# Editing an antibody Fv against a GYD domain-containing protein

The starting design is an antibody Fv that sits on a mostly helical face of its target, a GYD domain-containing protein. Structures and outcomes here are all computed rather than measured, so read every effect on binding as a prediction.

Target: MATYVMLTNLTDEGRKTVKANPKRLKEVNKEVEAMGVKILAQYALLGPYDFINILEAPDNKTITKVALELGSRGTLQTMTMAAMPVDELSE

Starting design: VH: EVQLVESGGGLVQPGGSLRLSCAASGYILSNAYMNWVRQAPGKGLEWVGMIYLSFDIIRYNQKFKDRFTISVDKSKNTLYLQMNSLRAEDTAVYYCARHKLPLLGIYEMYWGQGTLVTVSS VL: DIQMTQSPSSLSASVGDRVTITCRASKTDEFLLAWYQQKPGKAPKLLIYSDDTLQSGVPSRFSGSGSGTDFTLTISSLQPEDFATYYCQQYGGLIYTFGQGTKVEIK

In silico complex, binder last:
């Protein structure tokens, strides 16, 4: 299992959807987890990104498929980075 | 335009097996949640299960989990429902249904016309 | 699994009446609710999704409301084409459950 950081921006359509029913974010989380990704932490942000997700996935292929699926629906865009705990650098 | 055509229904004896098919046109099955829903004569709708092929997601109503299996043949763009150990209470019209479930978008639901399964001696 | 119970099982109403149908979930789990209309011999038609969002092409006399375990479909002024059976459906966690249905009949 590897750790990833995913930054997300809503499109105009995504913002309308979230404003209309915020429960849709929880549906998104359940769907993403069914795709083989574990959400370790999730925050709404101020500034140039709307959300940050700390994710765990088995490999780059899994996270890439999820990122493509999320982006293909026209409601959000993602930027994904591989990550590791800082303590692993001292081992 | 999306079109869903169920087939394979018919008369079967209790304890028997039957495989239903749902042929899709105008749409690639791997891009949506494909469902089986049944309706016994004079009764309500009952969800059987679903598949989202792109991510190998398969979910069943627990009532049917041990007897029914959902699968897809991508080359034929066809959804299947394998039903085993059939009982009289499984008599119903079986619908396939495409549930477009976009992440933060609009839901769409397309239904086939249904195929009748009769389980009777 | 979440069980969905509709009330009433049937009702009689006249054109122009306000009609209210309720749907109760067995759990307070996080889910979203849809409402369907079905006429005899036809496949169901989606009216409302995400608890209260009207599907495109559905007349504005239909509305959904509710939260938690209690949800309501309202038809503000019943029309002749609205005599049908109505179903609620939950779709949280990629497990779907239908209510048993409410038949709306002409008085």
């Amino acid at each position: 299992m590897a750790t990833y950081v995913m930054l997300t921006n809503l499109t105009d359509e995504g913002r309308k959807t979230v404003k209309a029913n915020p429960k849709r974010l929880k549906e998104v989380n359940k769907e993403v987890e069914a795709m083989g990704v574990k959400i370790l932490a999730q925050y709404a942000l101020l500034g140039p990104y709307d959300f940050i997700n700390i994710l765990e996935a088995p490999d780059n292929k899994t996270i890439t498929k999820v990122a493509l699926e999320l982006g293909s629906r026209g409601t959000l865009q993602t930027m994904t980075m591989a990550a590791m705990p800082v303590d692993e650098l001292s081992e | 335009e999306v079109q869903l055509v169920e087939s394979g229904g018919g008369l079967v004896q209790p304890g028997g097996s039957l495989r239903l098919s749902c042929a899709a046109s105008g749409y690639i099955l791997s891009n949506a949640y494909m469902n089986w829903v049944r309706q016994a004569p004079g009764k309500g709708l009952e969800w059987v299960g679903m598949i989202y092929l792109s991510f190998d997601i398969i979910r069943y109503n627990q009532k049917f989990k041990d007897r029914f299996t959902i699968s897809v043949d991508k080359s034929k763009n066809t959804l299947y429902l394998q039903m085993n150990s059939l009982r009289a209470e499984d008599t119903a019209v079986y619908y396939c249904a495409r549930h477009k479930l976009p992440l933060l978008g609009i839901y769409e639901m397309y239904w086939g016309q249904g195929t009748l399964v009769t389980v009777s001696s | 699994d979440i069980q969905m119970t509709q009330s009433p099982s049937s009702l009689s109403a006249s054109v122009g009446d306000r009609v209210t149908i309720t749907c109760r979930a067995s759990k307070t789990d996080e889910f979203l609710l849809a409402w369907y209309q079905q006429k005899p011999g036809k496949a169901p038609k989606l009216l409302i999704y995400s608890d209260d969002t009207l599907q495109s092409g559905v007349p504005s006399r239909f509305s959904g409301s509710g939260s938690g375990t209690d949800f309501t479909l309202t038809i503000s002024s019943l029309q002749p084409e609205d005599f049908a059976t109505y179903y609620c459906q939950q779709y949280g966690g990629l497990i779907y459950t239908f209510g048993q249905g409410t038949k709306v009949e002409i008085k």

H: and L: mark the binder's heavy and light chains, each numbered sequentially, and unprefixed residues belong to the target.

In CDR-H2, H:Phe55 lies against Met35, Lys65, Val66 and Glu69, while H:Ile57 covers Ala34 and Met35. H:Tyr33 and H:Tyr52 hydrogen-bond to Glu31 and Glu69, respectively. CDR-H3 brings H:Leu103 and H:Leu104 to the surface around Val28, and the light chain meets a polar stretch from Asn21 to Lys30.

## CDR-H2 and CDR-L3

Round 1 makes H:F55Y, which is predicted to destabilize the complex greatly. The phenylalanine rests on Met35, Val66 and the side chains of Lys65 and Glu69, whereas the tyrosine variant has no reliable pose. Only a hydroxyl is added, so I infer that this spot lacks either the room or a polar partner for it.

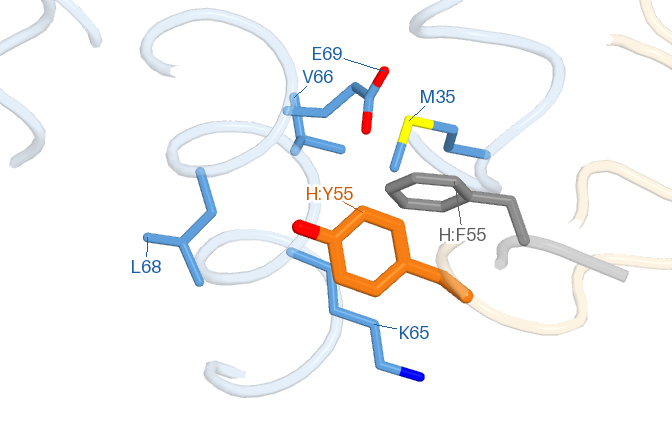
H:F55Y near Met35, Lys65, Val66 and Glu69, with the old side chain gray, the new one orange and target residues blue. Here and below, any dashes link polar atoms that lie close in one sampled model; only those that persist from model to model count as bonds in the text.

Following L:G93M in round 2, the target is expected to be bound less well than by the working design, still the starting sequence. This CDR-L3 glycine only grazes Lys30, and the methionine variant cannot be placed with confidence. The loop may need glycine's small size or backbone freedom.

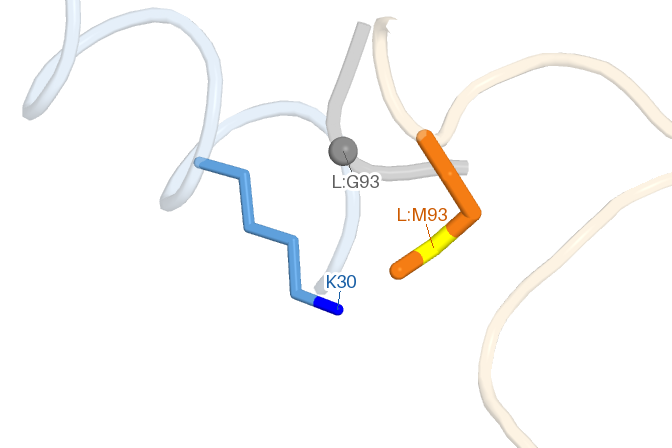
L:G93M beside Lys30.

With H:S54Y in round 3, the predicted interface is better than the working design's. Serine offers just a backbone hydrogen bond to Lys65. Tyrosine keeps it and also leans against that lysine, whose long aliphatic stem is a plausible partner for a ring. Elsewhere, L:Gly93 gains a backbone hydrogen bond to Glu27. The edit is carried forward.

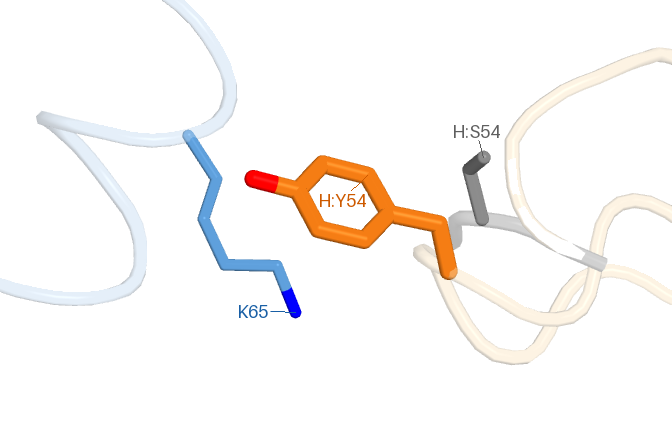
H:S54Y beside Lys65.

## CDR-H3 and the surrounding loops

Round 4 combines H:L29I and H:Y107S, and the pair is predicted to stabilize the complex. Neither position, in CDR-H1 and CDR-H3 respectively, touches the target consistently before or after. Contacts therefore don't explain the gain, and neither edit can take the credit alone. Both join the working design.

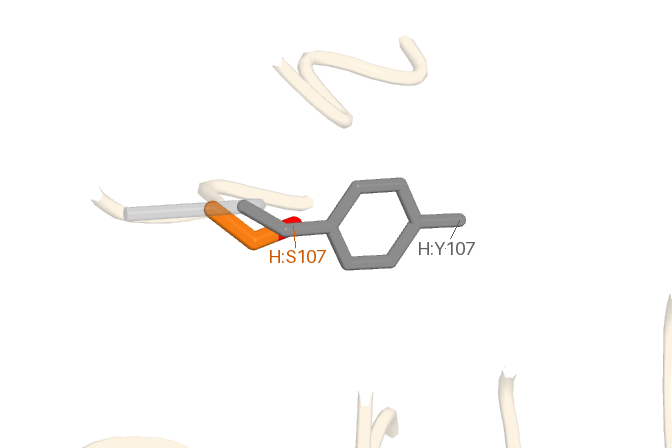
H:Y107S, with no target residue near enough to draw.

After L:E30D in round 5, the target should be bound about as well as by the working design, according to the prediction. The CDR-L1 glutamate makes a backbone hydrogen bond to Lys30, while aspartate instead sits against Lys26 and forms a salt bridge with it. Either acid seems to suit this lysine-rich edge, and the glutamate stays.

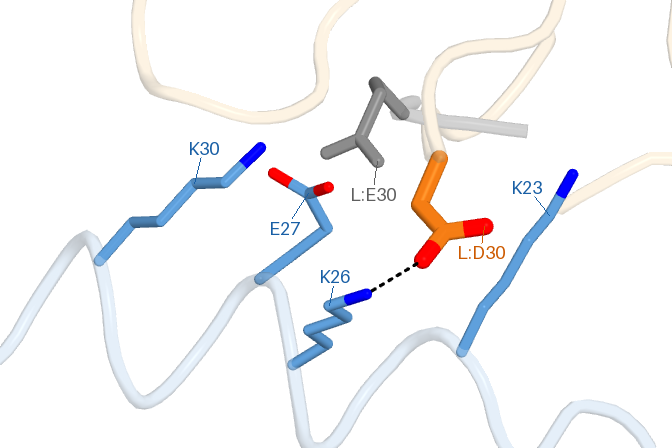
L:E30D near Lys23, Lys26, Glu27 and Lys30.

For H:R59Y with H:L104F in round 6, the modelled interface is far worse than the working design's. H:Arg59 in CDR-H2 merely brushes Ala34, but H:Leu104 nestles among Thr17, Arg24, Val28 and Thr75. The variant has no trustworthy pose. A ring might fit the leucine's site poorly, though the arginine edit could also be responsible.

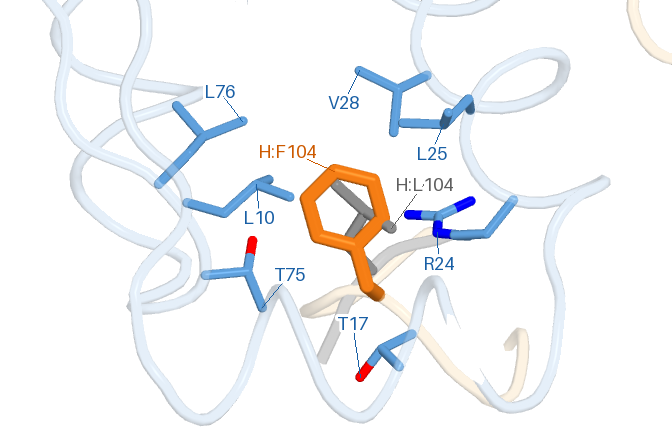
H:L104F among Thr17, Arg24, Val28 and Thr75.

Round 7 makes H:L103F, and the computed outcome is a more stable complex. In the working design, leucine contacts Glu27, Val28 and Glu31 and makes a backbone hydrogen bond to Arg24. Phenylalanine keeps that bond and both glutamates but leaves Val28, and H:Leu104 loses touch with Arg24. A flat ring may cover the glutamates' aliphatic stems better, although the contacts alone don't show a gain. The edit is kept.

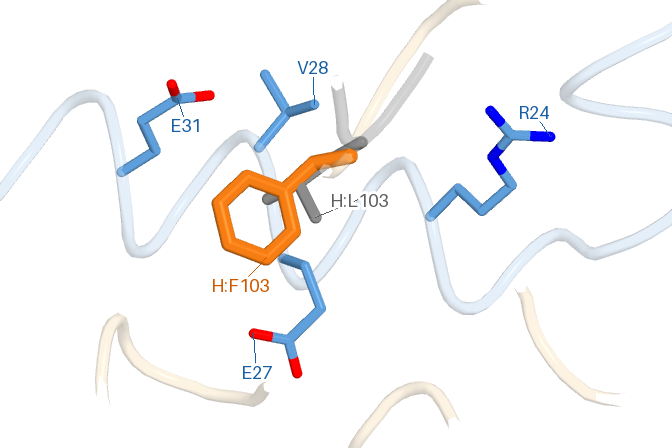
H:L103F near Arg24, Glu27, Val28 and Glu31.

## The CDR-H2 patch and the tip of CDR-H3

Following H:Y54F in round 8, the target is predicted to be bound less well than by the working design. Both rings lie against Lys65 with the same backbone hydrogen bond. In CDR-H3, H:Leu101 loses Arg73, while H:Pro102 gains a backbone hydrogen bond to Arg24 and H:Leu104 reaches Arg24 and Leu25. The tyrosine hydroxyl appears to help, but no specific contact explains how.

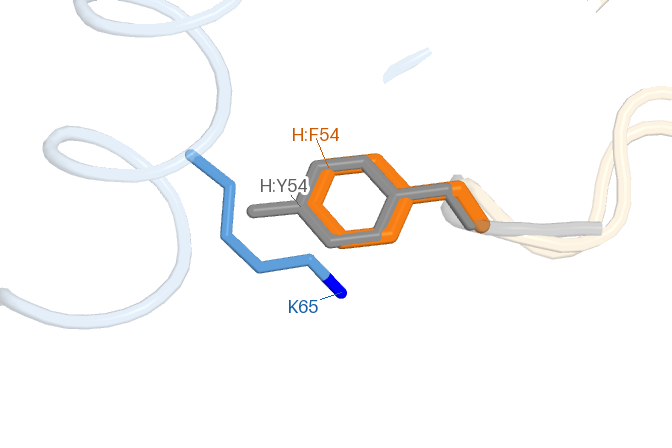
H:Y54F beside Lys65.

With H:F55E and L:L32D in round 9, the interface is predicted to be far worse than the working design's. Acids replace the ring over Met35 and Val66 and the CDR-L1 leucine that lies along Lys23, Arg24 and Glu27. No dependable pose emerges. Nearby basic residues probably cannot repay the lost nonpolar contact, and Glu69 and Glu27 may repel the new charges. The two effects can't be separated.

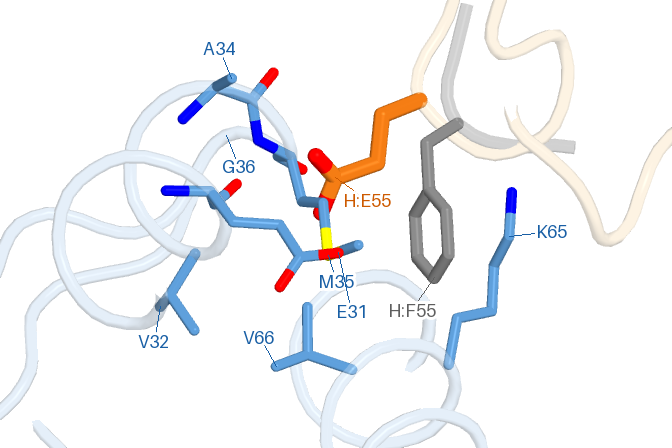
H:F55E, with the variant laid onto the earlier design's pose, near Glu31, Met35, Lys65 and Val66.

Round 10 pairs H:R59K with H:L104G, and the predicted result is a much less stable complex. Lysine gives up the faint touch on Ala34, and glycine gives up the leucine's hold on Thr17, Val28 and Thr75. The pose shifts, with H:Phe103 losing Glu27 and its bond to Arg24, and L:Leu32 also leaving Arg24. Removing the leucine is the likelier cause, though it isn't tested alone.

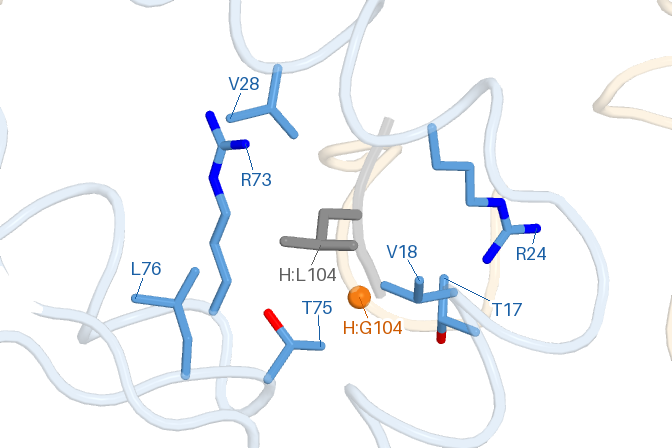
H:L104G near Thr17, Val18, Arg24, Val28 and Thr75.

After H:L104E and H:G105Q in round 11, the target is expected to be bound more weakly than by the working design. Glutamate lies against Arg73 rather than in the leucine's site. Glutamine trades the glycine's backbone hydrogen bond to Arg24 for a backbone-to-backbone bond with Arg73, and touches Glu13 and Gly74.

H:Pro102 picks up Glu27, Glu31 and Arg73, but H:Phe103 loses Arg24 and Glu27, and H:Ile57 loses Met35. The loop seems to settle differently, with new contacts that don't make up for the old.

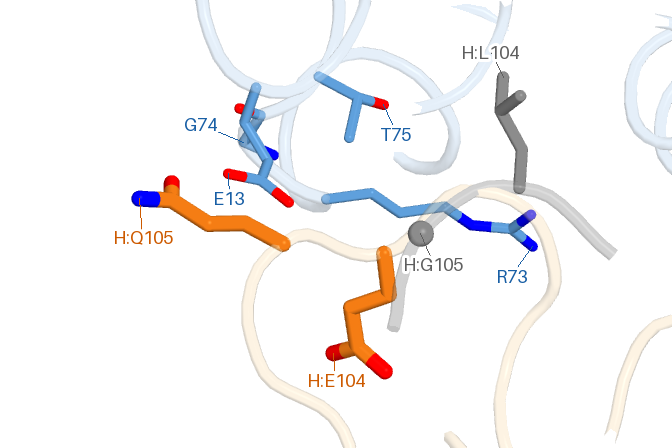
H:L104E and H:G105Q near Glu13, Arg73, Gly74 and Thr75, with the old binder laid onto the new pose.

For H:F55L with H:L101S in round 12, the computed interface is much poorer than the working design's. The edits remove the ring from the Met35 and Val66 patch and the CDR-H3 leucine from Arg73, and the resulting pose is too uncertain to read. Both shrink a nonpolar side chain at the interface, so either could account for the drop.

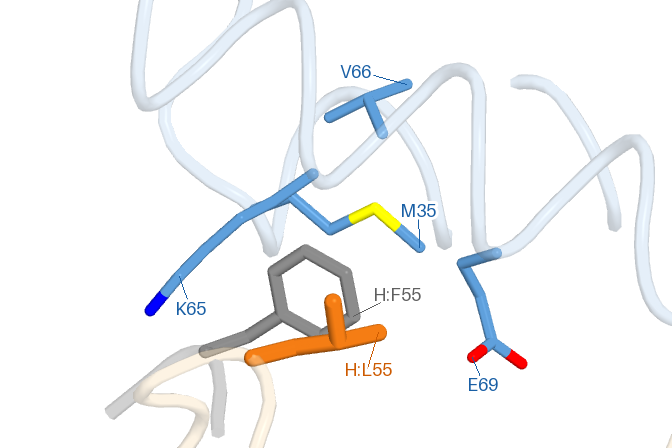
H:F55L near Met35, Lys65, Val66 and Glu69.

## The light-chain edge and the heavy-chain contacts

Round 13 makes L:S50Q in CDR-L2, which is predicted to destabilize the complex. Like serine, glutamine makes a backbone hydrogen bond to Asn21 and both touches and hydrogen-bonds to Arg24. That arginine gains contact with H:Leu104 and a hydrogen bond to L:Thr53, but loses its bonds to the backbones of H:Phe103 and H:Gly105. H:Tyr52 also stops resting against Glu69. The longer side chain may disturb how Arg24 meets CDR-H3.

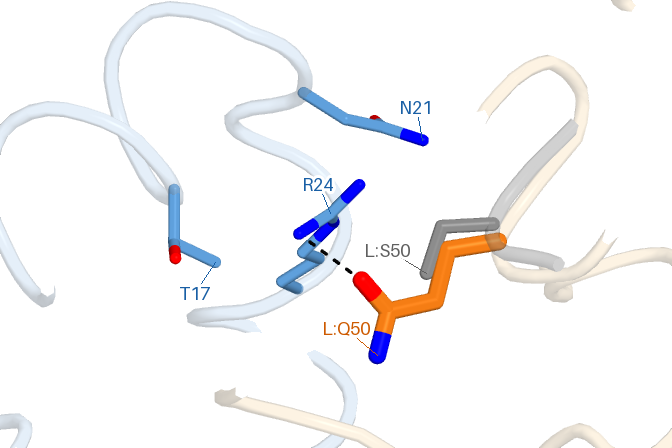
L:S50Q near Thr17, Asn21 and Arg24.

Following H:Y54L in round 14, the target is predicted to be bound far less well than by the working design. Leucine still touches Lys65 and keeps the backbone hydrogen bond, but H:Tyr52 no longer lies against Glu69. That small change hardly explains so large a drop. Taken with the serine and phenylalanine results, it suggests that both the ring and its hydroxyl matter here.

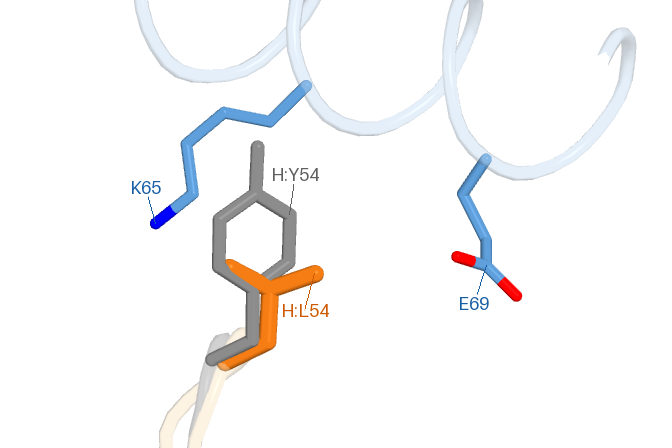
H:Y54L near Lys65 and Glu69.

With H:L104F and L:F31M in round 15, the modelled interface is far worse than the working design's. Methionine preserves the CDR-L1 backbone hydrogen bond to Lys23, and the new phenylalanine keeps Thr17, Val28 and Thr75 while adding Arg24. However, H:Phe103 lifts away from Glu27 and Glu31, and H:Tyr33 no longer rests on Glu31. The bulkier residue may displace its neighbors, which would fit round 6, but again a second edit clouds the cause.

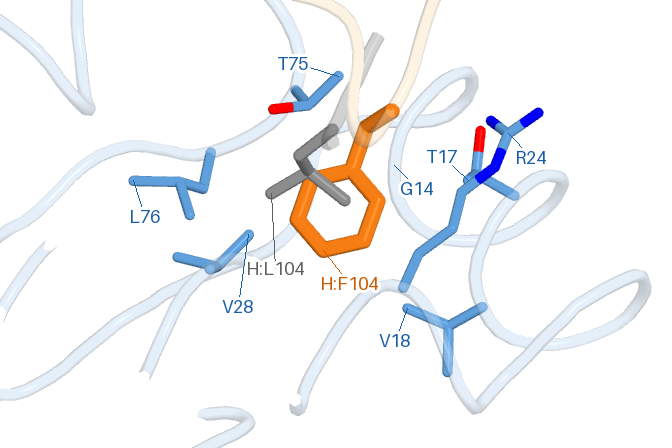
H:L104F near Thr17, Val18, Arg24, Val28 and Thr75.

Round 16 makes L:E30K, and the computed outcome is a less stable complex. The backbone hydrogen bond to Lys30 survives. Elsewhere, L:Ser50 swaps a hydrogen bond to Arg24 for one to Asn21, and H:Tyr52 loses its close fit against Glu69. Since aspartate is tolerated, the likely problem is placing a positive charge beside Lys26 and Lys30.

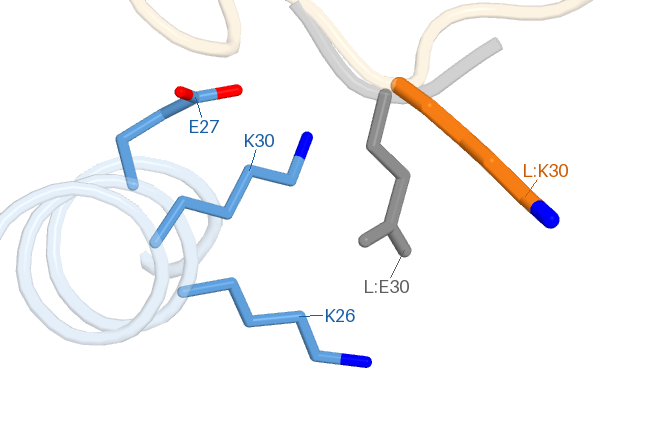
L:E30K near Lys26, Glu27 and Lys30.

## The whole interface

The best design is the one from round 7, carrying H:L29I, H:S54Y, H:L103F and H:Y107S with an unchanged light chain. It is predicted to bind far better than the start, and its interface is modelled with confidence.

Final design: VH: EVQLVESGGGLVQPGGSLRLSCAASGYIISNAYMNWVRQAPGKGLEWVGMIYLYFDIIRYNQKFKDRFTISVDKSKNTLYLQMNSLRAEDTAVYYCARHKLPFLGISEMYWGQGTLVTVSS VL: DIQMTQSPSSLSASVGDRVTITCRASKTDEFLLAWYQQKPGKAPKLLIYSDDTLQSGVPSRFSGSGSGTDFTLTISSLQPEDFATYYCQQYGGLIYTFGQGTKVEIK

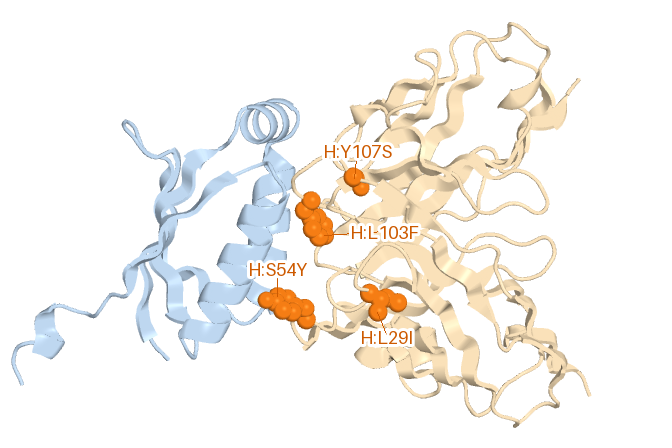
The final complex, with the target pale blue, the binder pale orange and side chains that differ from the start as orange spheres.

In CDR-H2, the predictions favor tyrosine at H:54 against Lys65 and phenylalanine at H:55 over Met35 and Val66. In CDR-H3, they favor phenylalanine at H:103 across Glu27 and Glu31, and leucine at H:104 among Thr17, Val28 and Thr75. Every variant replacing that leucine fares worse in the models, although each carries a second edit. H:Ile29 and H:Ser107 are favored as a pair, without steady target contact.

Around this core, the favored design keeps H:Tyr33 and H:Tyr52 hydrogen-bonded to Glu31 and Glu69, H:Ile57 on Ala34 and Met35, and the backbones of H:Phe103 and H:Gly105 bonded to Arg24. On the light chain, it retains L:Leu32 along the helix and the salt bridge from L:Asp51 to Lys23. The predictions also prefer an acid at L:30 and small residues at L:50 and L:93.

They argue against a hydroxyl on the ring at H:55, leucine or phenylalanine in place of H:Tyr54, and a positive charge at L:30. More tentatively, they discourage trading nonpolar contact residues for acids, even where the target has lysines and arginines close by.